The starting design was a nanobody (VHH) that sat across helices and loops of a bacterial PIN domain-containing protein. All structures here are models of the complex, and all outcomes are predictions drawn from them rather than measurements.

Target sequence: MQYLLDTHTFLWFVNDSDEIPEQLFNLLESDVDLLLSIASLWEIAIKVNIGKLILPKLYTNFISEQTQLNDIEILPISLEHLNLISTLPPYHKDPFDRLIIAQSLVENLIVISKDSAFDDYNITRLGQLSS

Starting nanobody, numbered sequentially along the chain: EVQLVESGGGLVQPGRSLTLSCAASGFSSSIFQAGWYRQAPGKQRELVAAIWGGMTDYADSVKGRFTISRDNAKNSIYLQMNSLRPEDTALYYCAATDRDSIFGLYWGQGTQVTVSS

Backbone model:
Amino acid sequence: MQYLLDTHTFLWFVNDSDEIPEQLFNLLESDVDLLLSIASLWEIAIKVNIGKLILPKLYTNFISEQTQLNDIEILPISLEHLNLISTLPPYHKDPFDRLIIAQSLVENLIVISKDSAFDDYNITRLGQLSS
Amino acid sequence: EVQLVESGGGLVQPGRSLTLSCAASGFSSSIFQAGWYRQAPGKQRELVAAIWGGMTDYADSVKGRFTISRDNAKNSIYLQMNSLRPEDTALYYCAATDRDSIFGLYWGQGTQVTVSS
């Protein structure tokens, strides 16, 4: 099973945040394939640059260490992902989230996110544990 | 409304210690990330110390002398400043985010630290 983390989920996970339900946290530490979009890395870099996020070390060291420690693969952007964005309905306007949505649809990934706005695109989202 | 309020600044002699406190109110959850910045007259604001989960980092100029910590039960952030020097004189600001809005960085108004004999 391959899971695509959104930006917030990645940051909560590496912060060991209690915002992630314990069962979901245990899943993320299990033997599953975890992916993080290059779009999330871009968003993090922007947020650091404009002073919205404080990292405990240099950006490149933080990202490489945390992705390696947690066995997270970085998912690059492809032309197919961008092609889908060009026709993606405007239910969600955040360009980083739109790219994550497109990658999820093209690559058939389960998105881990608390953002229910992703559901408007008929993608598979894991963000809270239902019965 | 979210507020960060610094306290503990003052005038001290070189070699002495101060503890700065930053109390967060109006957060919907606990503090996610936090830092202490300082700005001396005519200088740019600089990051002094940061705390992120269990990780901390410090500017080279304060390493070994300053310690950042937090108390999640009190929604508070502290900066222990030991072996103070005249060059530590600055307006000290805390900055922090709410765990529910990790890109929503808030800033305090600042507390003055003056180190002089």

The binder's F32 in CDR1 and I102 and F103 in CDR3 gathered around target L11, while W52 in CDR2 lay between that helix and target P56 and F62. Binder Q33 hydrogen-bonded to the backbone of target I54, which also met the binder's Y37, L47 and L105. Binder S29, R99 and D100 faced the acidic loop carrying target D18 and E19. Each trial mutated the best design so far, called the parent.

Trial 1 made W52->F, where the tryptophan had rested on target L11, V14, N15, P56 and F62. The calculation strongly favored the mutant, which became the parent. F52 kept all those partners except L11. Binder M55 reached target F62 and binder R99 formed a salt bridge with target D18, although binder F103 left target E43. The smaller ring may have let its neighbours settle closer.

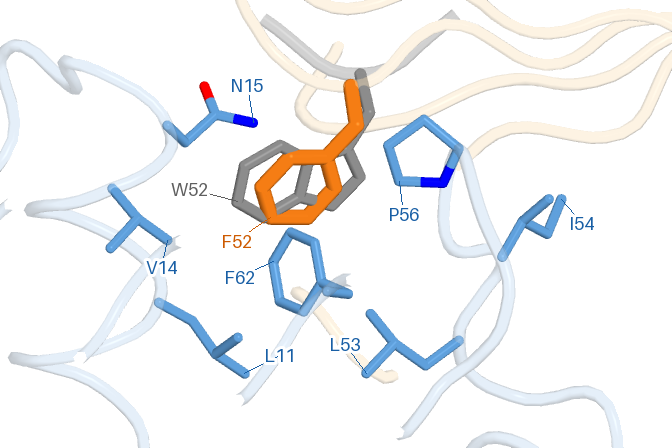
W52->F, with the old side chain gray, the new one orange, and target residues including V14, N15, P56 and F62 blue. These views use one predicted model apiece and draw its polar contacts as dashes; some don't hold up in repeat predictions, and the text doesn't count them.

Trial 2 tested F103->V, replacing a ring that lay against target H8, L11, K47 and L53. It ranked far worse, and no reliable pose emerged. Valine is probably too short to span those residues.

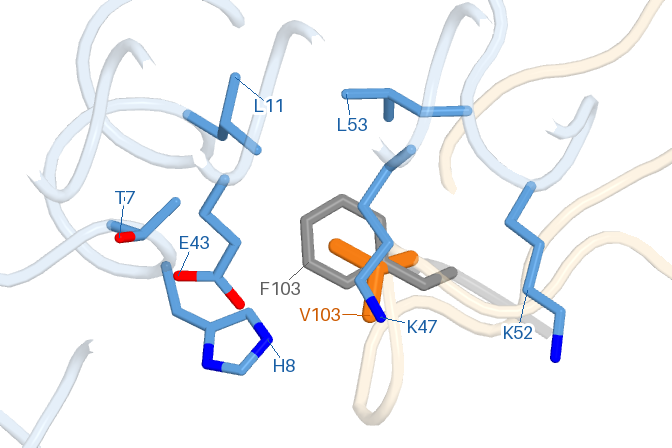
F103->V beside target H8, L11, K47 and L53.

Trial 3, F103->Y + L105->A, changed the same ring and a leucine touching target I54. The pair underperformed badly in silico. Y103 hydrogen-bonded to target E43 and A105 made a backbone hydrogen bond with target K52, but binder F32 lost its packing on target L11 and its bond to target N15. The new polar contacts may not have repaid the disturbance to existing ones.

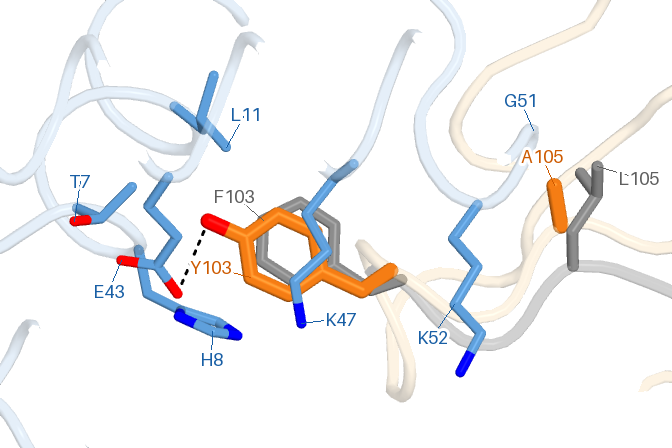
F103->Y + L105->A near target H8, E43, K47 and K52.

Trial 4 combined Q33->V + F52->L + T56->F + F103->Q. It replaced the rings facing target F62 and L11, a glutamine bonded to the backbone of target K52 and I54, and a threonine grazing target P56. The modelled interaction became much weaker, with no dependable pose. Lost ring packing and hydrogen bonds are both plausible causes.

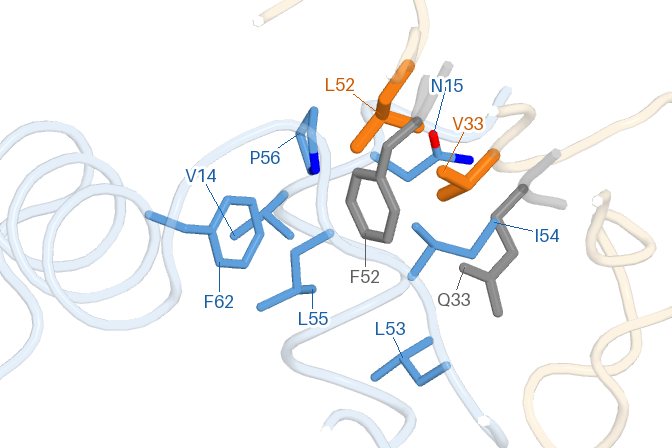
F52->L and Q33->V among target V14, I54, P56 and F62.

In trial 5, A34->V + G53->S + A95->G + R99->K, the alanines had skimmed target I54 and the glycine target N15, while the arginine had paired with target D18. The calculation strongly disfavored the set. The binder could not be placed with confidence, so contacts offer no explanation.

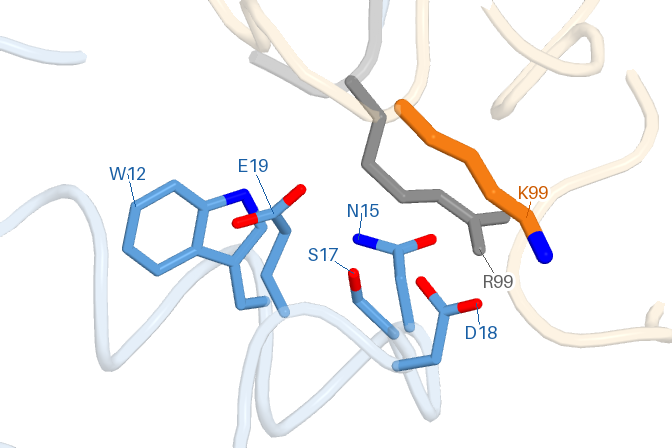
R99->K beside target W12, S17, D18 and E19.

Trial 6 isolated F103->Q, at the site lined by target H8, L11, K47 and L53. It was predicted to destabilize the complex greatly and gave no settled pose. A flexible amide seems a poor substitute for the ring in this parent.

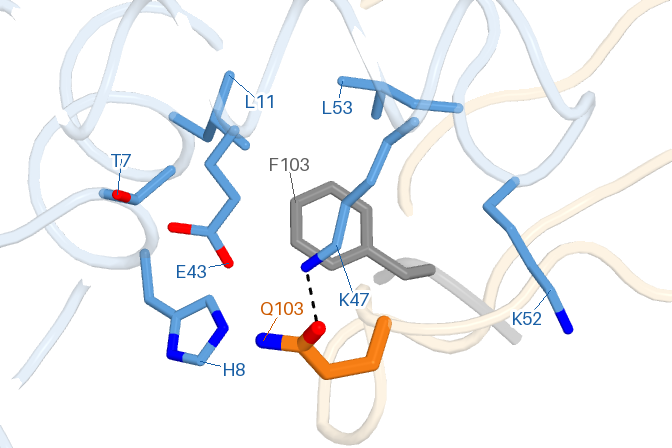
F103->Q facing target H8, L11, K47 and L53.

Trial 7 placed that mutation in a group, S29->G + D57->G + D100->E + F103->Q. Binder S29 and D100 had been near target E19, and binder D57 against target P56. The group ranked about level with the parent, which was retained. Q103 found no lasting partner, but binder F52 gained target L53 and L55. The accompanying mutations apparently offset the missing ring, so the cost of a mutation can depend on its background.

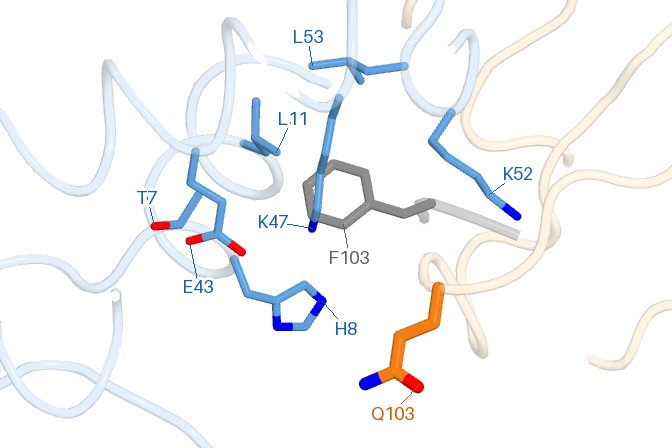
F103->Q with target H8, L11, E43 and K47.

Trial 8 tried F32->W + A50->T. The phenylalanine had covered target L11, W12 and N15, and the alanine had just reached target I54 and L55. The result ranked far below the parent. W32 added target L53 and T50 met target P56, yet the backbone bond to target N15 vanished, as did the packing of binder L47 and M55 on target I54 and F62, respectively. The extra bulk may have shifted the binder.

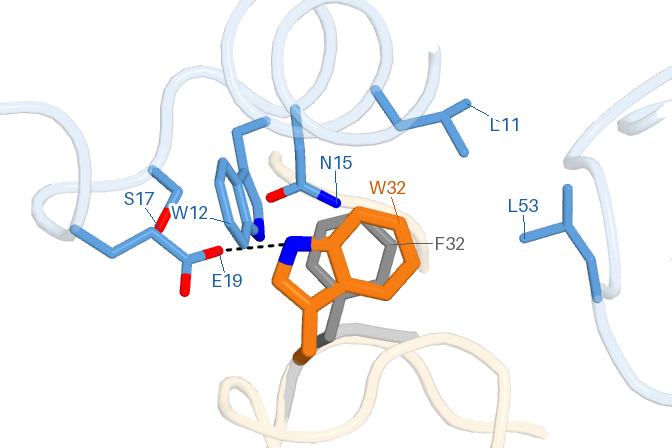
F32->W against target L11, W12, N15 and L53.

Trial 9 introduced Q33->D + G53->H + T56->I + D57->W, altering the glutamine bonded to target K52 and I54 and CDR2 residues beside target N15 and P56. It was heavily disfavored, and its pose was uncertain. The larger side chains could have crowded CDR2, though no single mutation can be blamed.

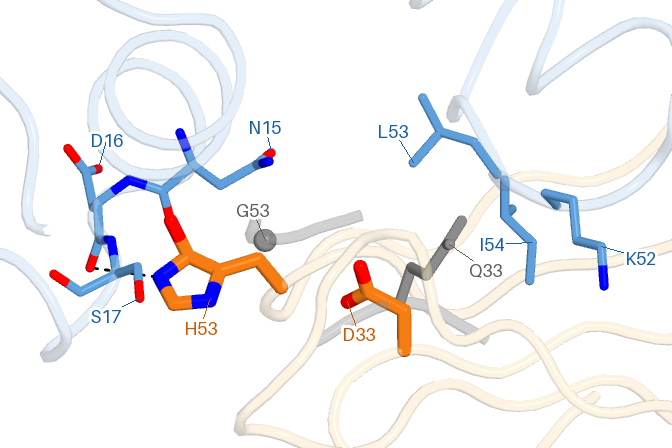
G53->H and Q33->D near target N15, K52 and I54.

Trial 10, A34->S + T56->Q, changed residues in glancing contact with target I54 and P56. It underperformed in silico. S34 had no steady partner and Q56 still only brushed target P56, differences too small to explain the decline.

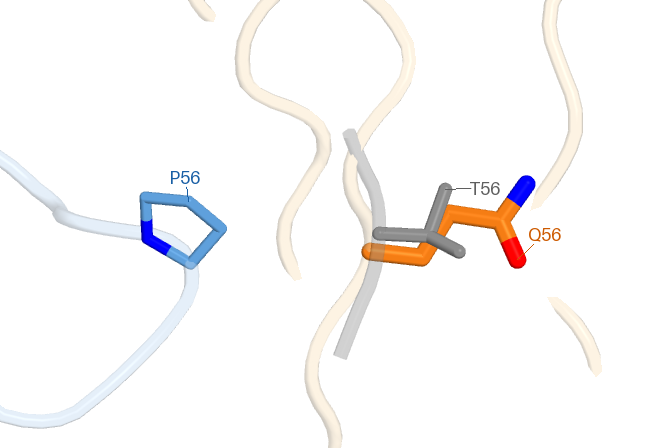
T56->Q next to target P56.

Trial 11 used F103->G to remove the side chain lying on target H8, L11, K47 and L53. The modelled interaction weakened sharply, with no trustworthy pose. As with valine and glutamine alone, nothing seems to have made up for the ring's packing.

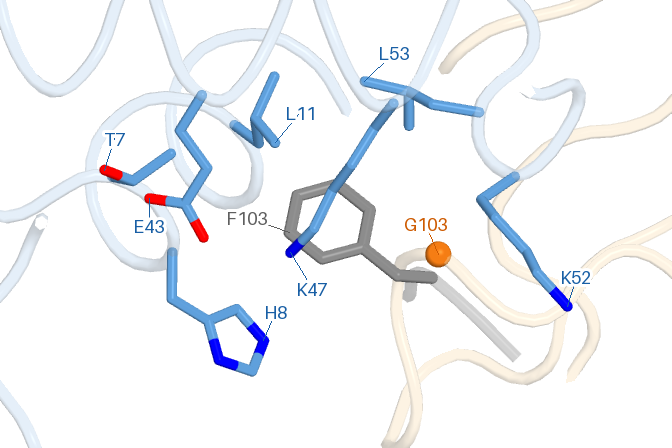
F103->G amid target H8, L11, K47 and L53.

Trial 12 made A34->M + M55->Y + I102->W + L105->D. The methionine had touched target P56 and F62, the isoleucine target H8, L11 and W12, and the other two had bordered target I54. The variant ranked far worse and could not be positioned reliably. Crowding, or a charge beside the nonpolar target I54, might be responsible.

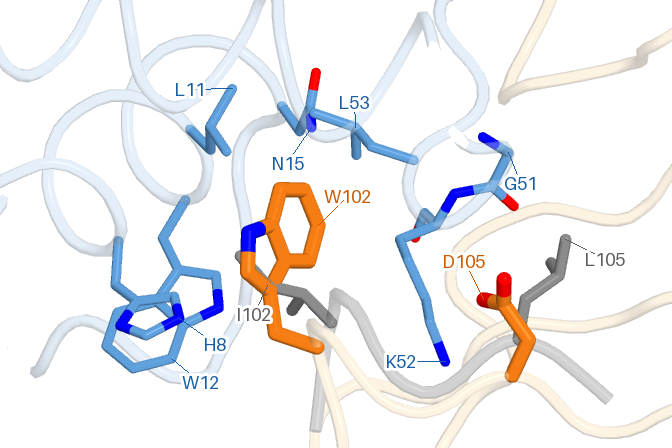
I102->W and L105->D near target H8, L11, W12 and K52.

Trial 13, D57->G + R99->G, removed an aspartate resting on target P56 and an arginine engaging target S17, D18 and E19. The pair outperformed the parent in silico and was carried forward. G99 kept the backbone hydrogen bond to target W12, binder F32 gained target S17, and binder F52 gained target L55. Binder D100 also no longer held its negative charge close to target E19. Better packing and less repulsion may together have outweighed the lost salt bridge.

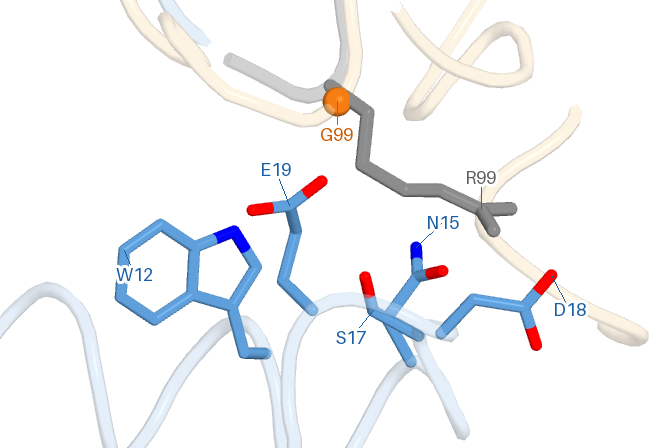
R99->G alongside target W12, S17, D18 and E19.

Trial 14 applied S30->Y + A34->V + G53->D + G99->S. The first three positions had lightly touched target D18, I54 and N15, and the last had bonded to target W12. The set was predicted to be strongly destabilizing and yielded no clear pose. Every mutation added bulk, so space may have been limiting.

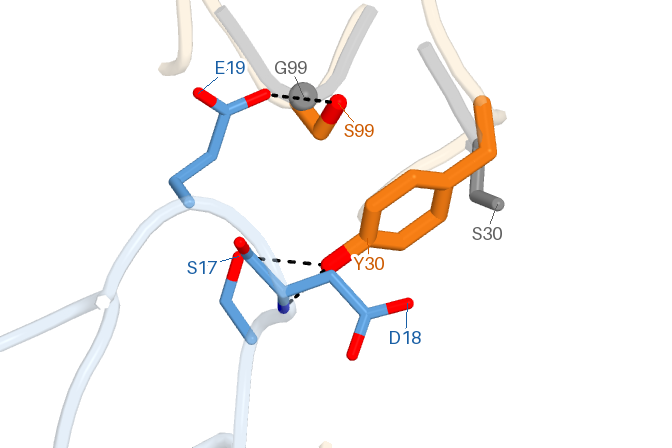
G99->S and S30->Y by target S17, D18 and E19.

Trial 15 tested S30->N, where the serine had only grazed target D18. The ranking was essentially unchanged, and the parent stayed. N30 hydrogen-bonded to target D18, but such a bond may do little more than replace one to water.

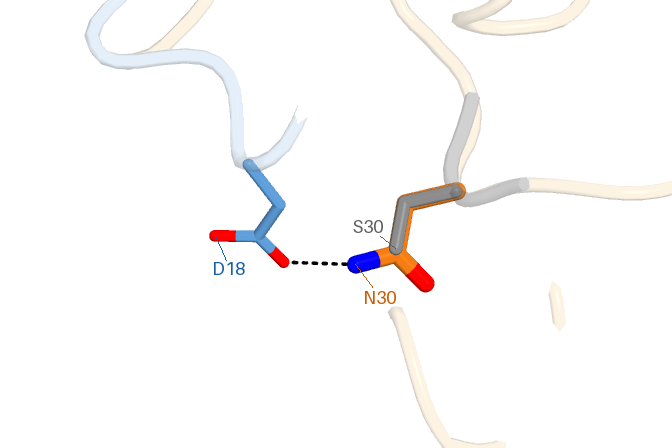
S30->N opposite target D18.

Trial 16 combined F32->Y + T56->A + T97->M + L105->Y. The phenylalanine had lain on target L11, W12, N15 and S17 and the leucine on target I54, while the threonines had skirted target P56 and K52. The calculation disfavored it by a wide margin. Without a credible pose, overfilling of the packed sites is only a guess.

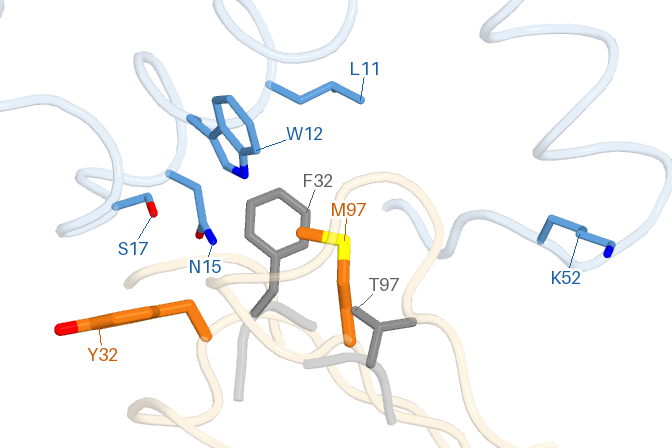
F32->Y and T97->M with target L11, W12, N15 and K52.

Trial 17 made Q33->S + T97->S + D98->Q + D100->S. The glutamine had bonded to and packed along target K52 to I54, whereas the CDR3 residues had touched the target faintly or not at all. The modelled interaction grew stronger, and this became the parent. S33 kept the bond to the target I54 backbone. Binder S30 bonded to target D18 and binder L105 reached target K52, while binder S29 lost its bond to target E19. Shedding negative charge near the acidic loop may have helped, but no mutation was tested alone.

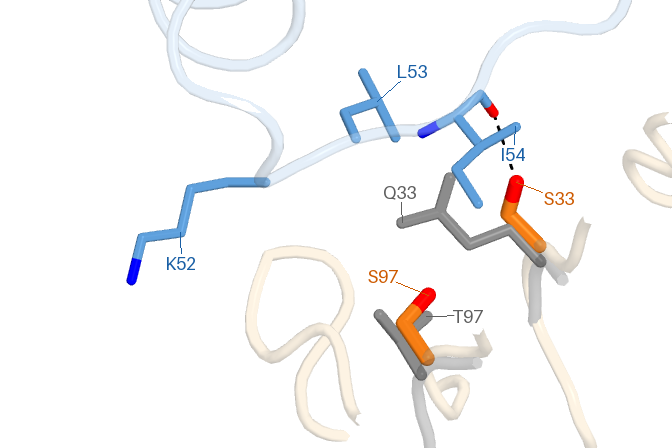
Q33->S and T97->S along target K52, L53 and I54.

Trial 18, G57->D + L105->V, restored the aspartate beside target P56 and shortened the leucine on target K52 and I54. The calculation showed no real preference, so the parent was kept. D57 packed on target P56 again, but V105 and binder Y37 both lost target I54. The gains and losses perhaps cancelled.

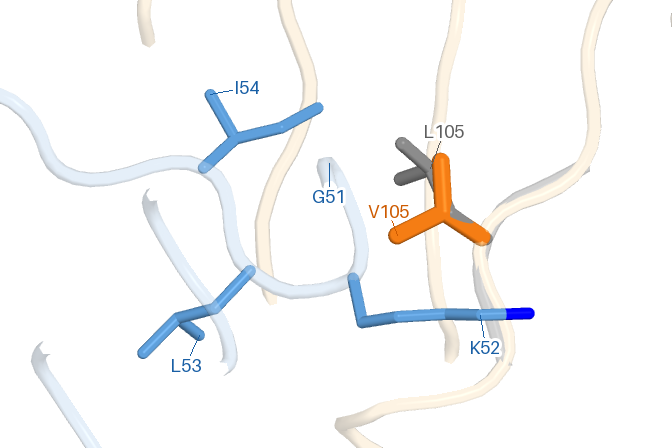
L105->V beside target G51, K52, L53 and I54.

The best design came from trial 17 and ranked far better than the start. It carried Q33->S + W52->F + D57->G + T97->S + D98->Q + R99->G + D100->S.

Final sequence: EVQLVESGGGLVQPGRSLTLSCAASGFSSSIFSAGWYRQAPGKQRELVAAIFGGMTGYADSVKGRFTISRDNAKNSIYLQMNSLRPEDTALYYCAASQGSSIFGLYWGQGTQVTVSS

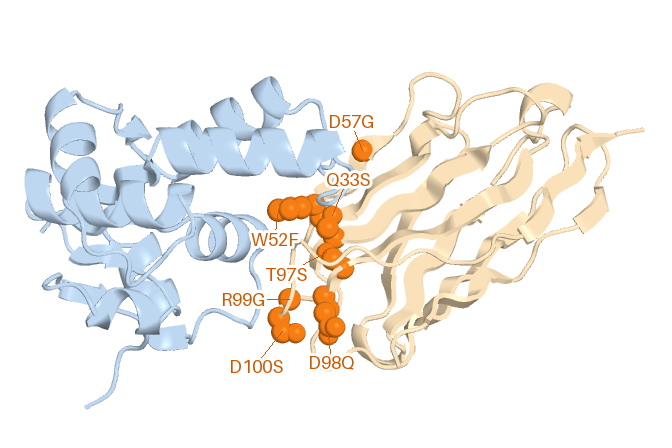
The whole final complex, with the target pale blue, the binder pale orange, and side chains that differ from the start as orange spheres.

Against this target, the predictions favor closely fitted nonpolar side chains. Binder F32, I102 and F103 cover the helix around target L11, and binder Y37, L47 and L105 surround target I54. Phenylalanine is preferred over tryptophan at binder position 52, where it joins M55 against target P56 and F62. The favored design also keeps a hydrogen-bonding side chain at binder position 33 for the target I54 backbone, and a backbone bond from binder position 99 to target W12. Small, neutral residues near target D18 and E19 did well, although only combinations support this.

The predictions argue against replacing binder F103, a change tolerated in just one combination, and against sets of mutations that add bulk around binder positions 32, 34, 53 and 102. They also suggest judging a new hydrogen bond or salt bridge by what happens to the packing around it.